# Designing a minibinder for a YtkA-like domain

The target is a YtkA-like domain-containing protein from a viral metagenome.

Target sequence: MANSYLKGQTIKIEGRFSENGTAVDPAIVYVRTLNPANVAVDHAYGALPNDVTKVAAGHYRYDLLLDVSGTWTYRVEGAGTHVTAMEGVVTAHAPAWALW

Starting binder: SSKKRTYLFIVISNDDGEIKMFQGGPSNMSEKTRKKWEEYMEEMQEKIEEAQEENNGKLTEEIIDKFMDEMEKEMDKLLDEDEKEEEEED

Here is the predicted structure of the unmutated complex.
């Protein structure tokens, strides 16, 4: 499973929360990103600009534009109730012609 | 709060809906359980790839839910084994 992309690609990050086999909605849901230039952005479900959407019970989505080449960190987090979190990384590669 | 098991699974896909990464697991597990989980996830990765090929590179929501249910059951099993070991240390 490839974990590497090109600068300019959009990826879909979906988080699914469950408890005892049943979908649950934490009181607060965040998707947090850290780009390769150390710019951190926090996105909360229900907060402007409304870029975290709820697809179904316990199921949230954030579309991330990889507009900087390098290693991005993402974190999906439930807080308040049903507290949990998971982090990961993706790599965006610069196109060969941009090295000029 | 710490006694409830809230699970989080993350699916990363491209704009065409092709799944590129599937990850999940509880935030706190023993090193022994982590190794068992990693082995299980390798097997699940193969199953997910096979299912994706059978469905023209995409999985239906129903199939994704099925995989999620299976993974939750295995995770519960592994965590129950950890709790059982703690109780037996009395």
């Amino acid at each position: 499973m490839a974990n590497s992309y090109l600068k300019g690609q959009t990826i879909k990050i979906e988080g699914r929360f469950s408890e005892n086999g049943t979908a649950v909605d934490p009181a607060i849901v965040y998707v947090r990103t850290l780009n390769p230039a150390n710019v951190a952005v926090d996105h909360a479900y229900g907060a402007l600009p409304n870029d975290v959407t709820k697809v179904a019970a316990g199921h949230y989505r954030y579309d991330l534009l990889l507009d900087v080449s390098g290693t991005w960190t993402y974190r999906v987090e439930g807080a308040g109730t049903h507290v949990t979190a998971m982090e990961g990384v993706v790599t965006a590669h610069a196109p060969a012609w941009a090295l000029w | 709060s710490s006694k409830k098991r809230t699970y989080l699974f993350i699916v990363i896909s491209n704009d065409d809906g092709e799944i590129k990464m599937f990850q999940g697991g509880p935030s706190n597990m023993s090193e022994k359980t982590r190794k068992k989980w990693e082995e299980y996830m390798e097997e699940m990765q193969e199953k997910i790839e096979e299912a994706q090929e059978e469905n023209n590179g995409k999985l239906t929501e129903e199939i994704i839910d099925k995989f999620m249910d299976e993974m939750e059951k295995e995770m519960d099993k592994l965590l129950d084994e950890d709790e059982k070991e703690e109780e037996e240390e009395d």

All structures and outcomes here are computed predictions, and none has been measured in the lab.

## Variant 1

Changing binder Ile10 to Lys, Ile12 to Phe and Glu72 to Met makes the modelled interface deteriorate sharply, leaving no reliable pose. Both isoleucines sit on the binder's first strand: Ile10 against target Tyr74, Val76 and Met86, and Ile12 against target Ile11, Ile13 and Tyr74. A charge and a bulky ring probably fit this hydrophobic surface poorly. Met72 also cannot reproduce the glutamate's hydrogen bond to target Ser18.

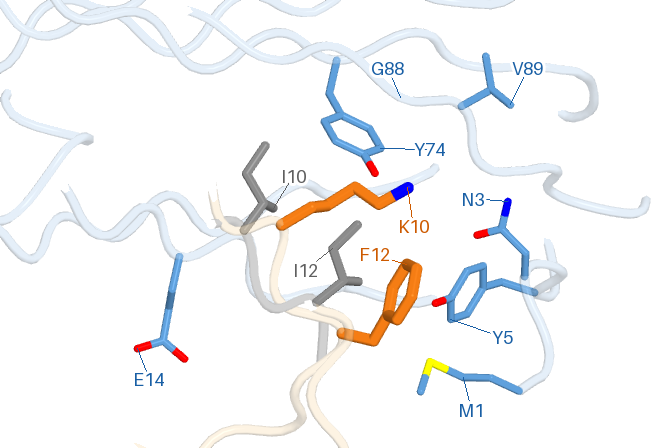
Ile10 to Lys and Ile12 to Phe, laid onto the earlier pose near target Glu14 and Tyr74, with old side chains gray, new ones orange and target residues blue. Here and below, any dashes link polar atoms that lie close in one sampled model; the text follows the consensus of the predictions, so the two can differ.

## Variant 2

With Tyr7 to Trp, Leu8 to Tyr and Glu61 to Ser, computed binding drops steeply, and the binder cannot be placed with confidence. Leu8 normally nestles among target Gly15, Phe17, Val76, Thr84, Ala85 and Met86, where tyrosine may be too large. Ser61 also forfeits a salt bridge to target Arg16, and Trp7 replaces a residue whose backbone pairs with target Ser18.

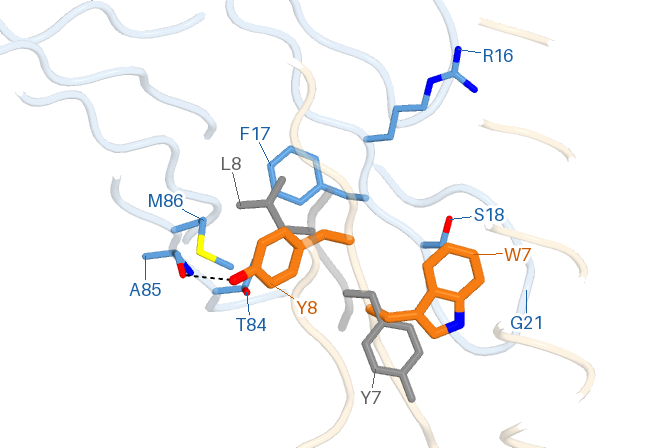
Leu8 to Tyr and Tyr7 to Trp near target Phe17, Ser18 and Met86.

## Variant 3

Ser13 to Asn, Asp15 to Glu and Phe22 to Ile together underperform in silico. Asn13 keeps the backbone pairing with target Lys12, Glu15 still rests on target Thr10, and Ile22 gives up only a faint touch on target Met1. These contacts do not explain the setback.

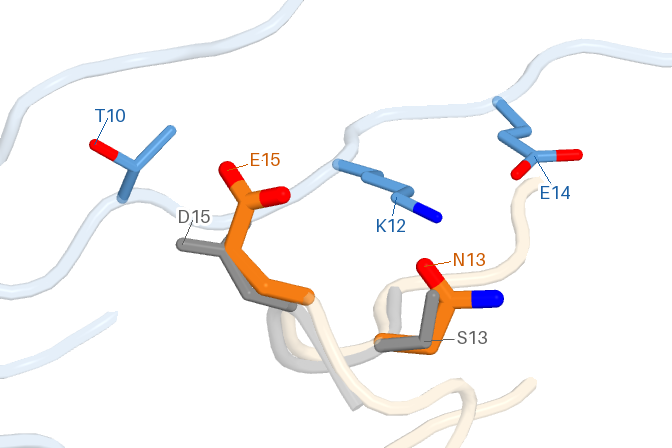
Ser13 to Asn and Asp15 to Glu beside target Thr10, Lys12 and Glu14.

## Variant 4

The predicted effect of Arg5 to Tyr, Thr6 to Leu and Phe9 to Glu is strongly negative, and no dependable pose emerges. In the starting design, Arg5 only grazes the target, Thr6 hydrogen-bonds to target Glu19, and Phe9 pairs through its backbone with target Arg16. Glutamate favors strands less than phenylalanine and may unsettle that pairing, though the cause is unresolved.

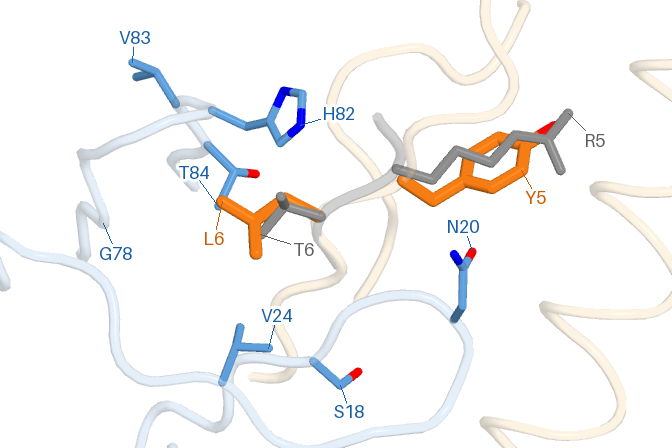
Thr6 to Leu and Arg5 to Tyr near target Asn20, His82 and Thr84.

## Variant 5

After Ile10 to Val, Met21 to Gln and Met68 to Phe, predicted affinity increases. Val10 loses touch with target Tyr74 but still covers target Val76 and Met86. On the second strand, Gln21 trades packing on target Met1 for a hydrogen bond to the backbone of target Val89. Phe68, on the second helix, lies against target Arg16 as methionine did, possibly adding a cation–π interaction. All three edits carry forward, with their separate contributions unknown.

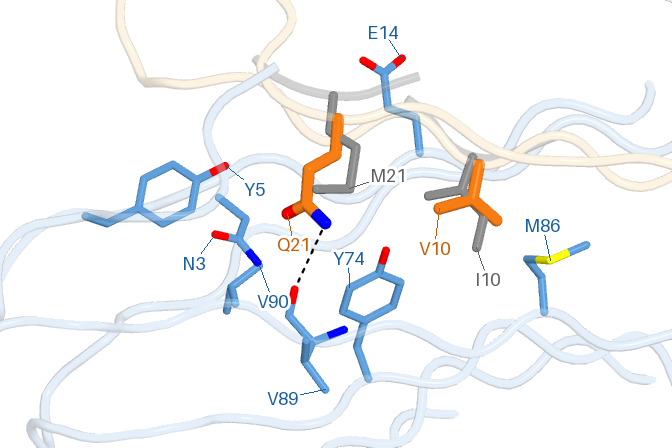
Ile10 to Val and Met21 to Gln near target Tyr74, Met86 and Val89.

## Variant 6

Lys20 to Ile, Gly24 to Ser and Glu49 to Trp lower computed binding relative to the best design so far. Ile20 still meets target Tyr5, and position 24 remains marginal. On the first helix, Trp49 abandons the glutamate's packing and hydrogen bond with target Met1, perhaps loosening the hold on the target's N-terminus.

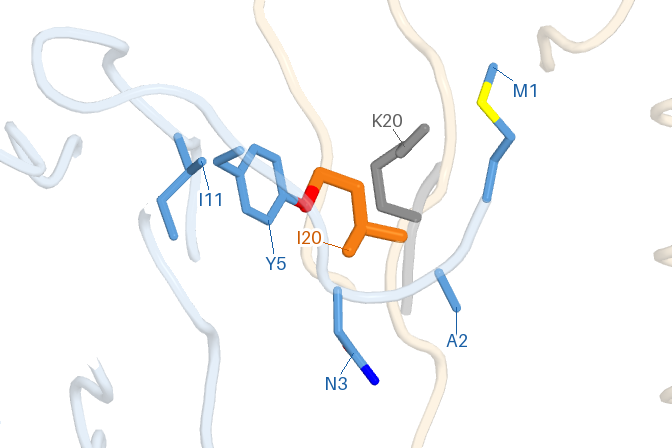
Lys20 to Ile beside target Asn3, Tyr5 and Ile11.

## Variant 7

The modelled interface deteriorates greatly with Ile12 to Leu, Ser13 to Thr and Phe22 to Pro. Leu12 shifts from target Ile11 toward target Asn3 and Val90, and Thr13 adds a hydrogen bond to target Glu14. However, binder Gln21 and Gln23 lose their hydrogen bonds to target Val89, Tyr74 and Glu87. The proline between them, lacking a backbone NH, plausibly distorts the second strand.

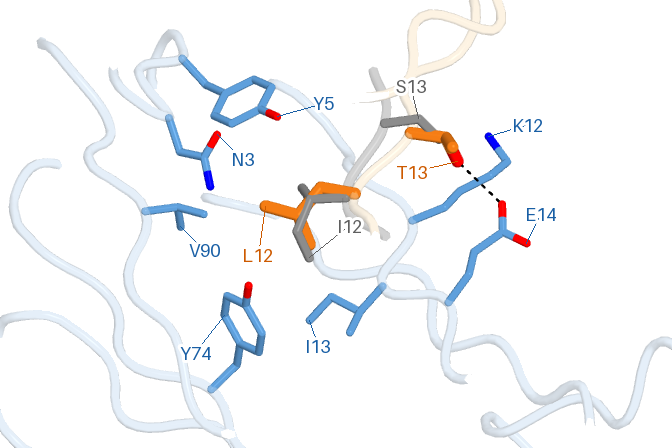
Ile12 to Leu and Ser13 to Thr near target Ile13, Glu14 and Tyr74.

## Variant 8

Predicted affinity decreases with Ile12 to Val, Ile64 to Asp and Phe68 to Gln. Val12 no longer reaches target Ile13, Asp64 gains a salt bridge to target Arg16, and Gln68 still touches that arginine. Losing two hydrophobic residues from the second helix may cost more than the new charge pair returns.

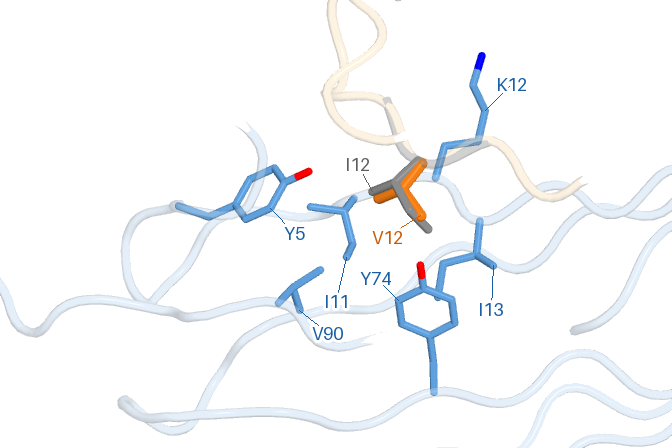
Ile12 to Val among target Ile11, Ile13 and Tyr74.

## Variant 9

Arg5 to Gly, Thr6 to Ser and Ser27 to Gly have a negative predicted effect. Gly5 loses the backbone bonds to target Asn20, Ser6 keeps the bond to target Glu19 but leaves target Thr84, and Gly27 drifts from the target. The glycines may make these binder loops too flexible.

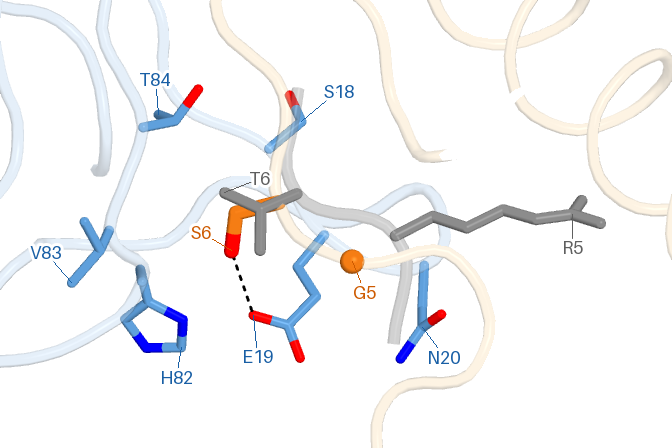
Thr6 to Ser and Arg5 to Gly near target Glu19, Asn20 and Thr84.

## Variant 10

With Lys4 to Glu, Ile19 to Leu and Glu61 to Ser, the binder underperforms in silico. Lys4 rested on target Glu19, so its replacement brings two negative charges together, which is probably unfavorable. Leu19 also lets go of target Met1, and Ser61 drops the salt bridge to target Arg16.

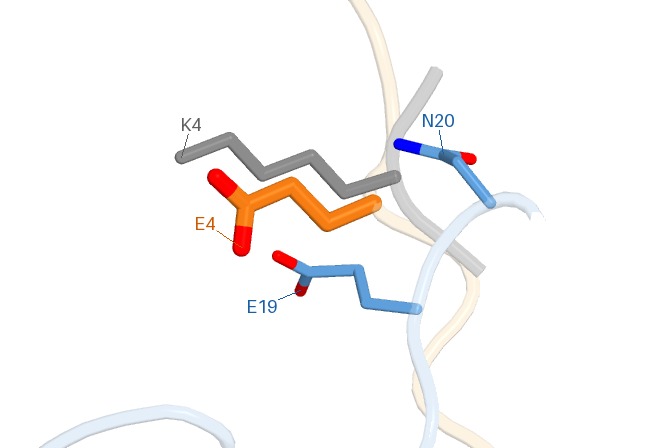
Lys4 to Glu beside target Glu19 and Asn20.

## Variant 11

Computed binding goes down with Arg5 to Leu, Leu8 to Val and Lys20 to Thr. Leu5 preserves the backbone bonds to target Asn20, and Thr20 gains a hydrogen bond to target Tyr5. The shorter Val8 no longer reaches target Val76, suggesting an underfilled pocket.

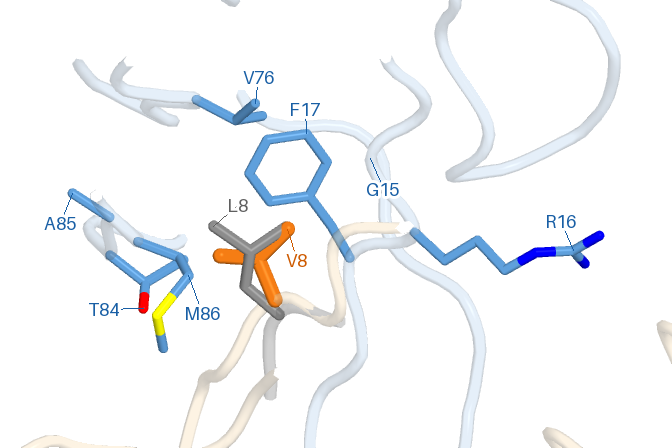
Leu8 to Val among target Phe17, Val76 and Met86.

## Variant 12

Leu8 to Tyr and Glu49 to Thr bring a large decrease in predicted affinity. Tyr8 loses target Gly15 and Val76, nearby binder Thr6 loses its bond to target Glu19, and Thr49 releases target Met1. Together with variant 2, this suggests that the ring cannot settle where leucine does, although neither variant tests it alone.

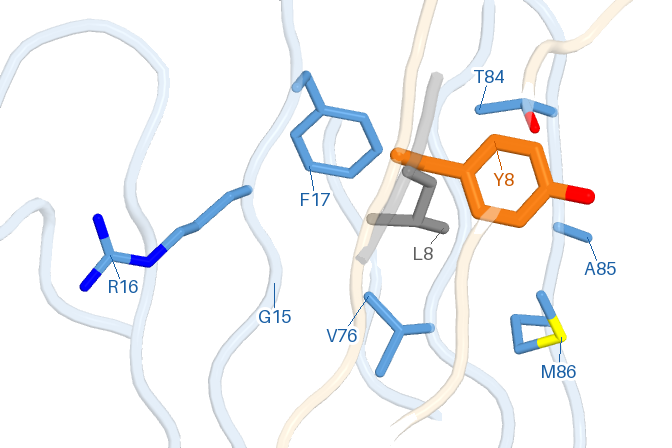
Leu8 to Tyr among target Gly15, Phe17 and Val76.

## Variant 13

Glu61 to Asp and Ile64 to Leu leave computed binding about level. Asp61 keeps both the salt bridge to target Arg16 and the like-charge proximity to target Glu14, while Leu64 only brushes the arginine. The chemistry changes little, and neither edit is kept.

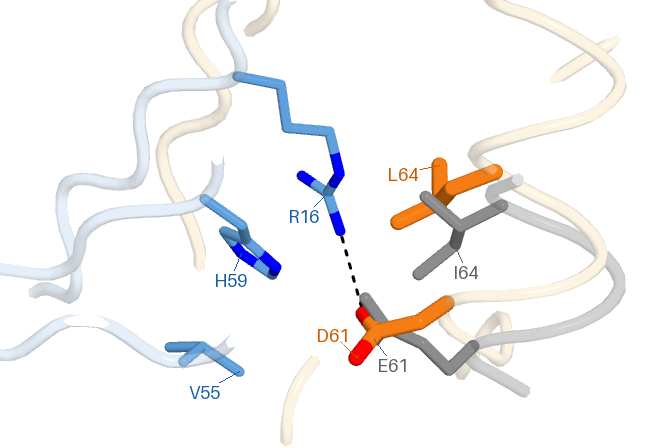
Glu61 to Asp and Ile64 to Leu near target Arg16 and His59.

## Variant 14

The predicted effect of Thr6 to Arg and Asp65 to Asn is roughly neutral. Arg6 exchanges the hydrogen bond to target Glu19 for one to the backbone of target Thr81. Asn65 replaces a salt bridge to target Arg16 with a hydrogen bond. These trades may balance, and the best design so far stands.

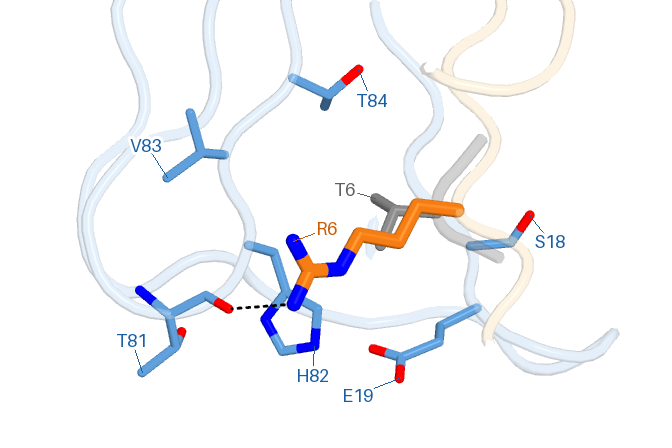
Thr6 to Arg near target Glu19, Thr81 and His82.

## Variant 15

With Tyr7 to Asn, Gln45 to Lys and Ile48 to Phe, the modelled interface deteriorates. Asn7 still pairs with target Ser18, Lys45 still meets target Met1, and Phe48 makes no lasting contact. The edited residues' contacts offer no explanation, though asparagine's low strand propensity could matter.

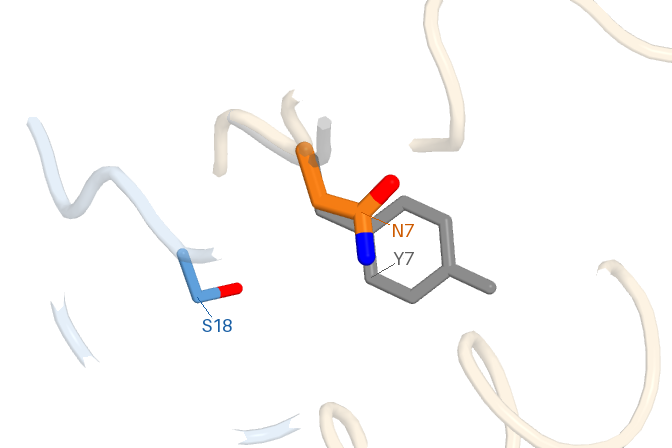
Tyr7 to Asn opposite target Ser18.

## Variant 16

Predicted affinity is essentially unchanged by Thr6 to Pro, Val11 to Ile and Lys20 to Thr, so the variant is set aside. Pro6 loses the bond to target Glu19 but still lies against target His82 and Thr84. Ile11 maintains backbone pairing with target Glu14, and Thr20 hydrogen-bonds to target Ala2 and Tyr5, possibly compensating.

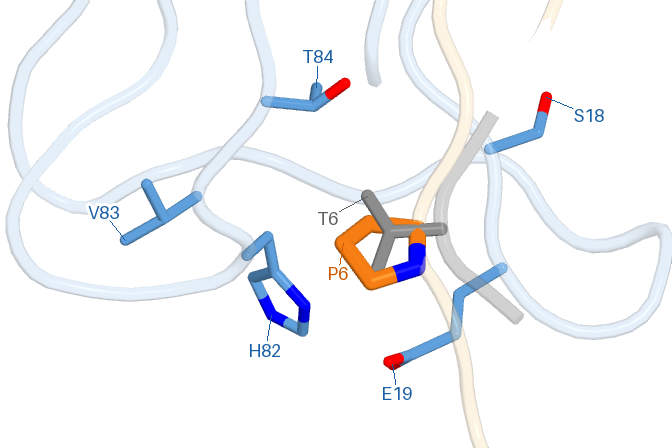
Thr6 to Pro near target Glu19, His82 and Thr84.

## Variant 17

Phe9 to Val and Asp15 to Glu outperform the best design so far in silico. Val9 retains the backbone pairing with target Arg16, and its β-branched shape suits a strand. The longer Glu15 adds a hydrogen bond to target Thr10, absent in variant 3. Either could help, and both carry forward despite the loss of binder Glu61's salt bridge to target Arg16.

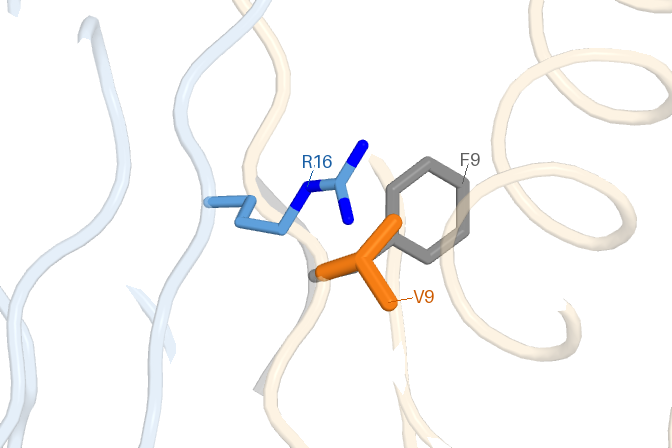
Phe9 to Val opposite target Arg16.

## Variant 18

With Arg5 to Leu, Thr6 to Arg and Asp65 to Asn, computed binding falls sharply and the pose becomes uncertain. The edits remove Thr6's polar link to target Glu19 and Asp65's salt bridge to target Arg16, but variant 14 tolerates both changes. Leu5 or the updated background may be responsible, and the contacts cannot say which.

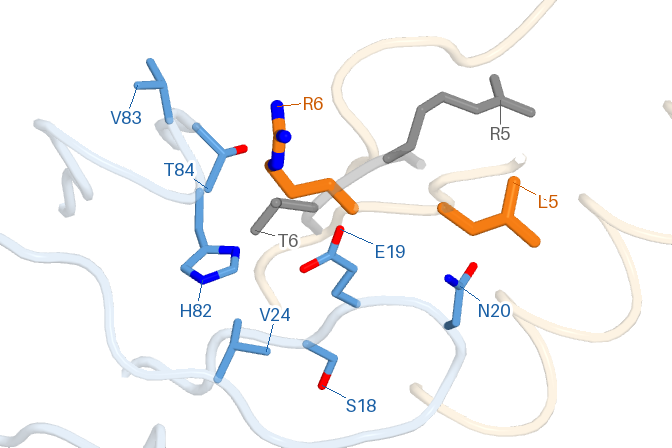
Thr6 to Arg and Arg5 to Leu near target Glu19, Asn20 and His82.

## Variant 19

The modelled interface improves with Ile12 to Val, Lys20 to Thr and Asp65 to Asn, and all three are kept. Val12 here retains target Ile11, Ile13 and Tyr74, while Thr20 adds a hydrogen bond to target Tyr5. Asn65 gives up the salt bridge to target Arg16 but removes a negative charge near target Glu14. Each edit appears earlier in a variant that brings no gain, so the benefit seems to depend on context.

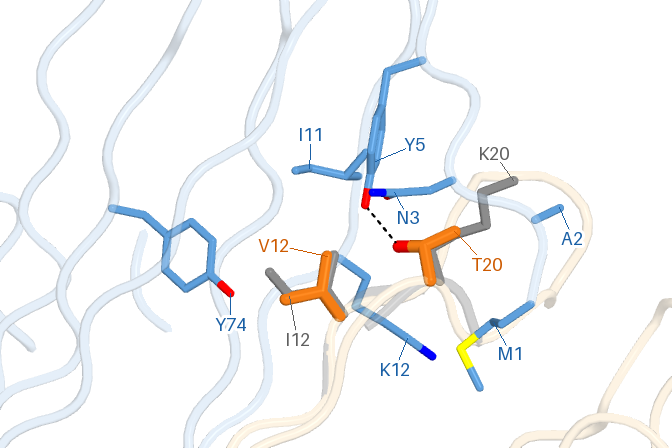
Ile12 to Val and Lys20 to Thr near target Tyr5, Ile11 and Tyr74.

## The resulting design

The best design overall combines the edits of variants 5, 17 and 19. Its modelled interface is confident, and its predicted binding is far better than at the start.

Final binder: SSKKRTYLVVVVSNEDGEITQFQGGPSNMSEKTRKKWEEYMEEMQEKIEEAQEENNGKLTEEIINKFFDEMEKEMDKLLDEDEKEEEEED

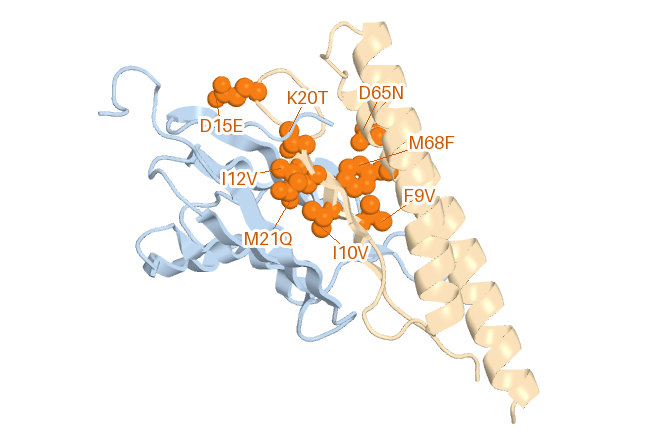
The final complex, with the target pale blue, the binder pale orange and side chains that differ from the start as orange spheres.

## What the target favors

The predictions favor a binder strand whose positions 7, 9, 11 and 13 pair through the backbone with target Ser18, Arg16, Glu14 and Lys12. Between them, compact aliphatic side chains cover the target's hydrophobic surface: leucine at 8 by Phe17 and Val76, valine at 10 by Val76 and Met86, and valine at 12 by Ile11, Ile13 and Tyr74.

Polar binder residues appear to secure the edges. Glu15 bonds to target Thr10, Thr20 to target Tyr5, Gln21 and Gln23 to target Tyr74 and the backbone of Val89 and Glu87, and Glu49 to target Met1. Binder Phe68, Asp69 and Glu72 surround target Arg16, while the salt bridges from positions 61 and 65 look dispensable.

Since edits always come in groups, the cautions are inferences. The predictions disfavor aromatic rings at binder positions 8 and 12, a shortened side chain at 8, charges at 9 and 10, proline at 22, and an acid at 4 facing target Glu19.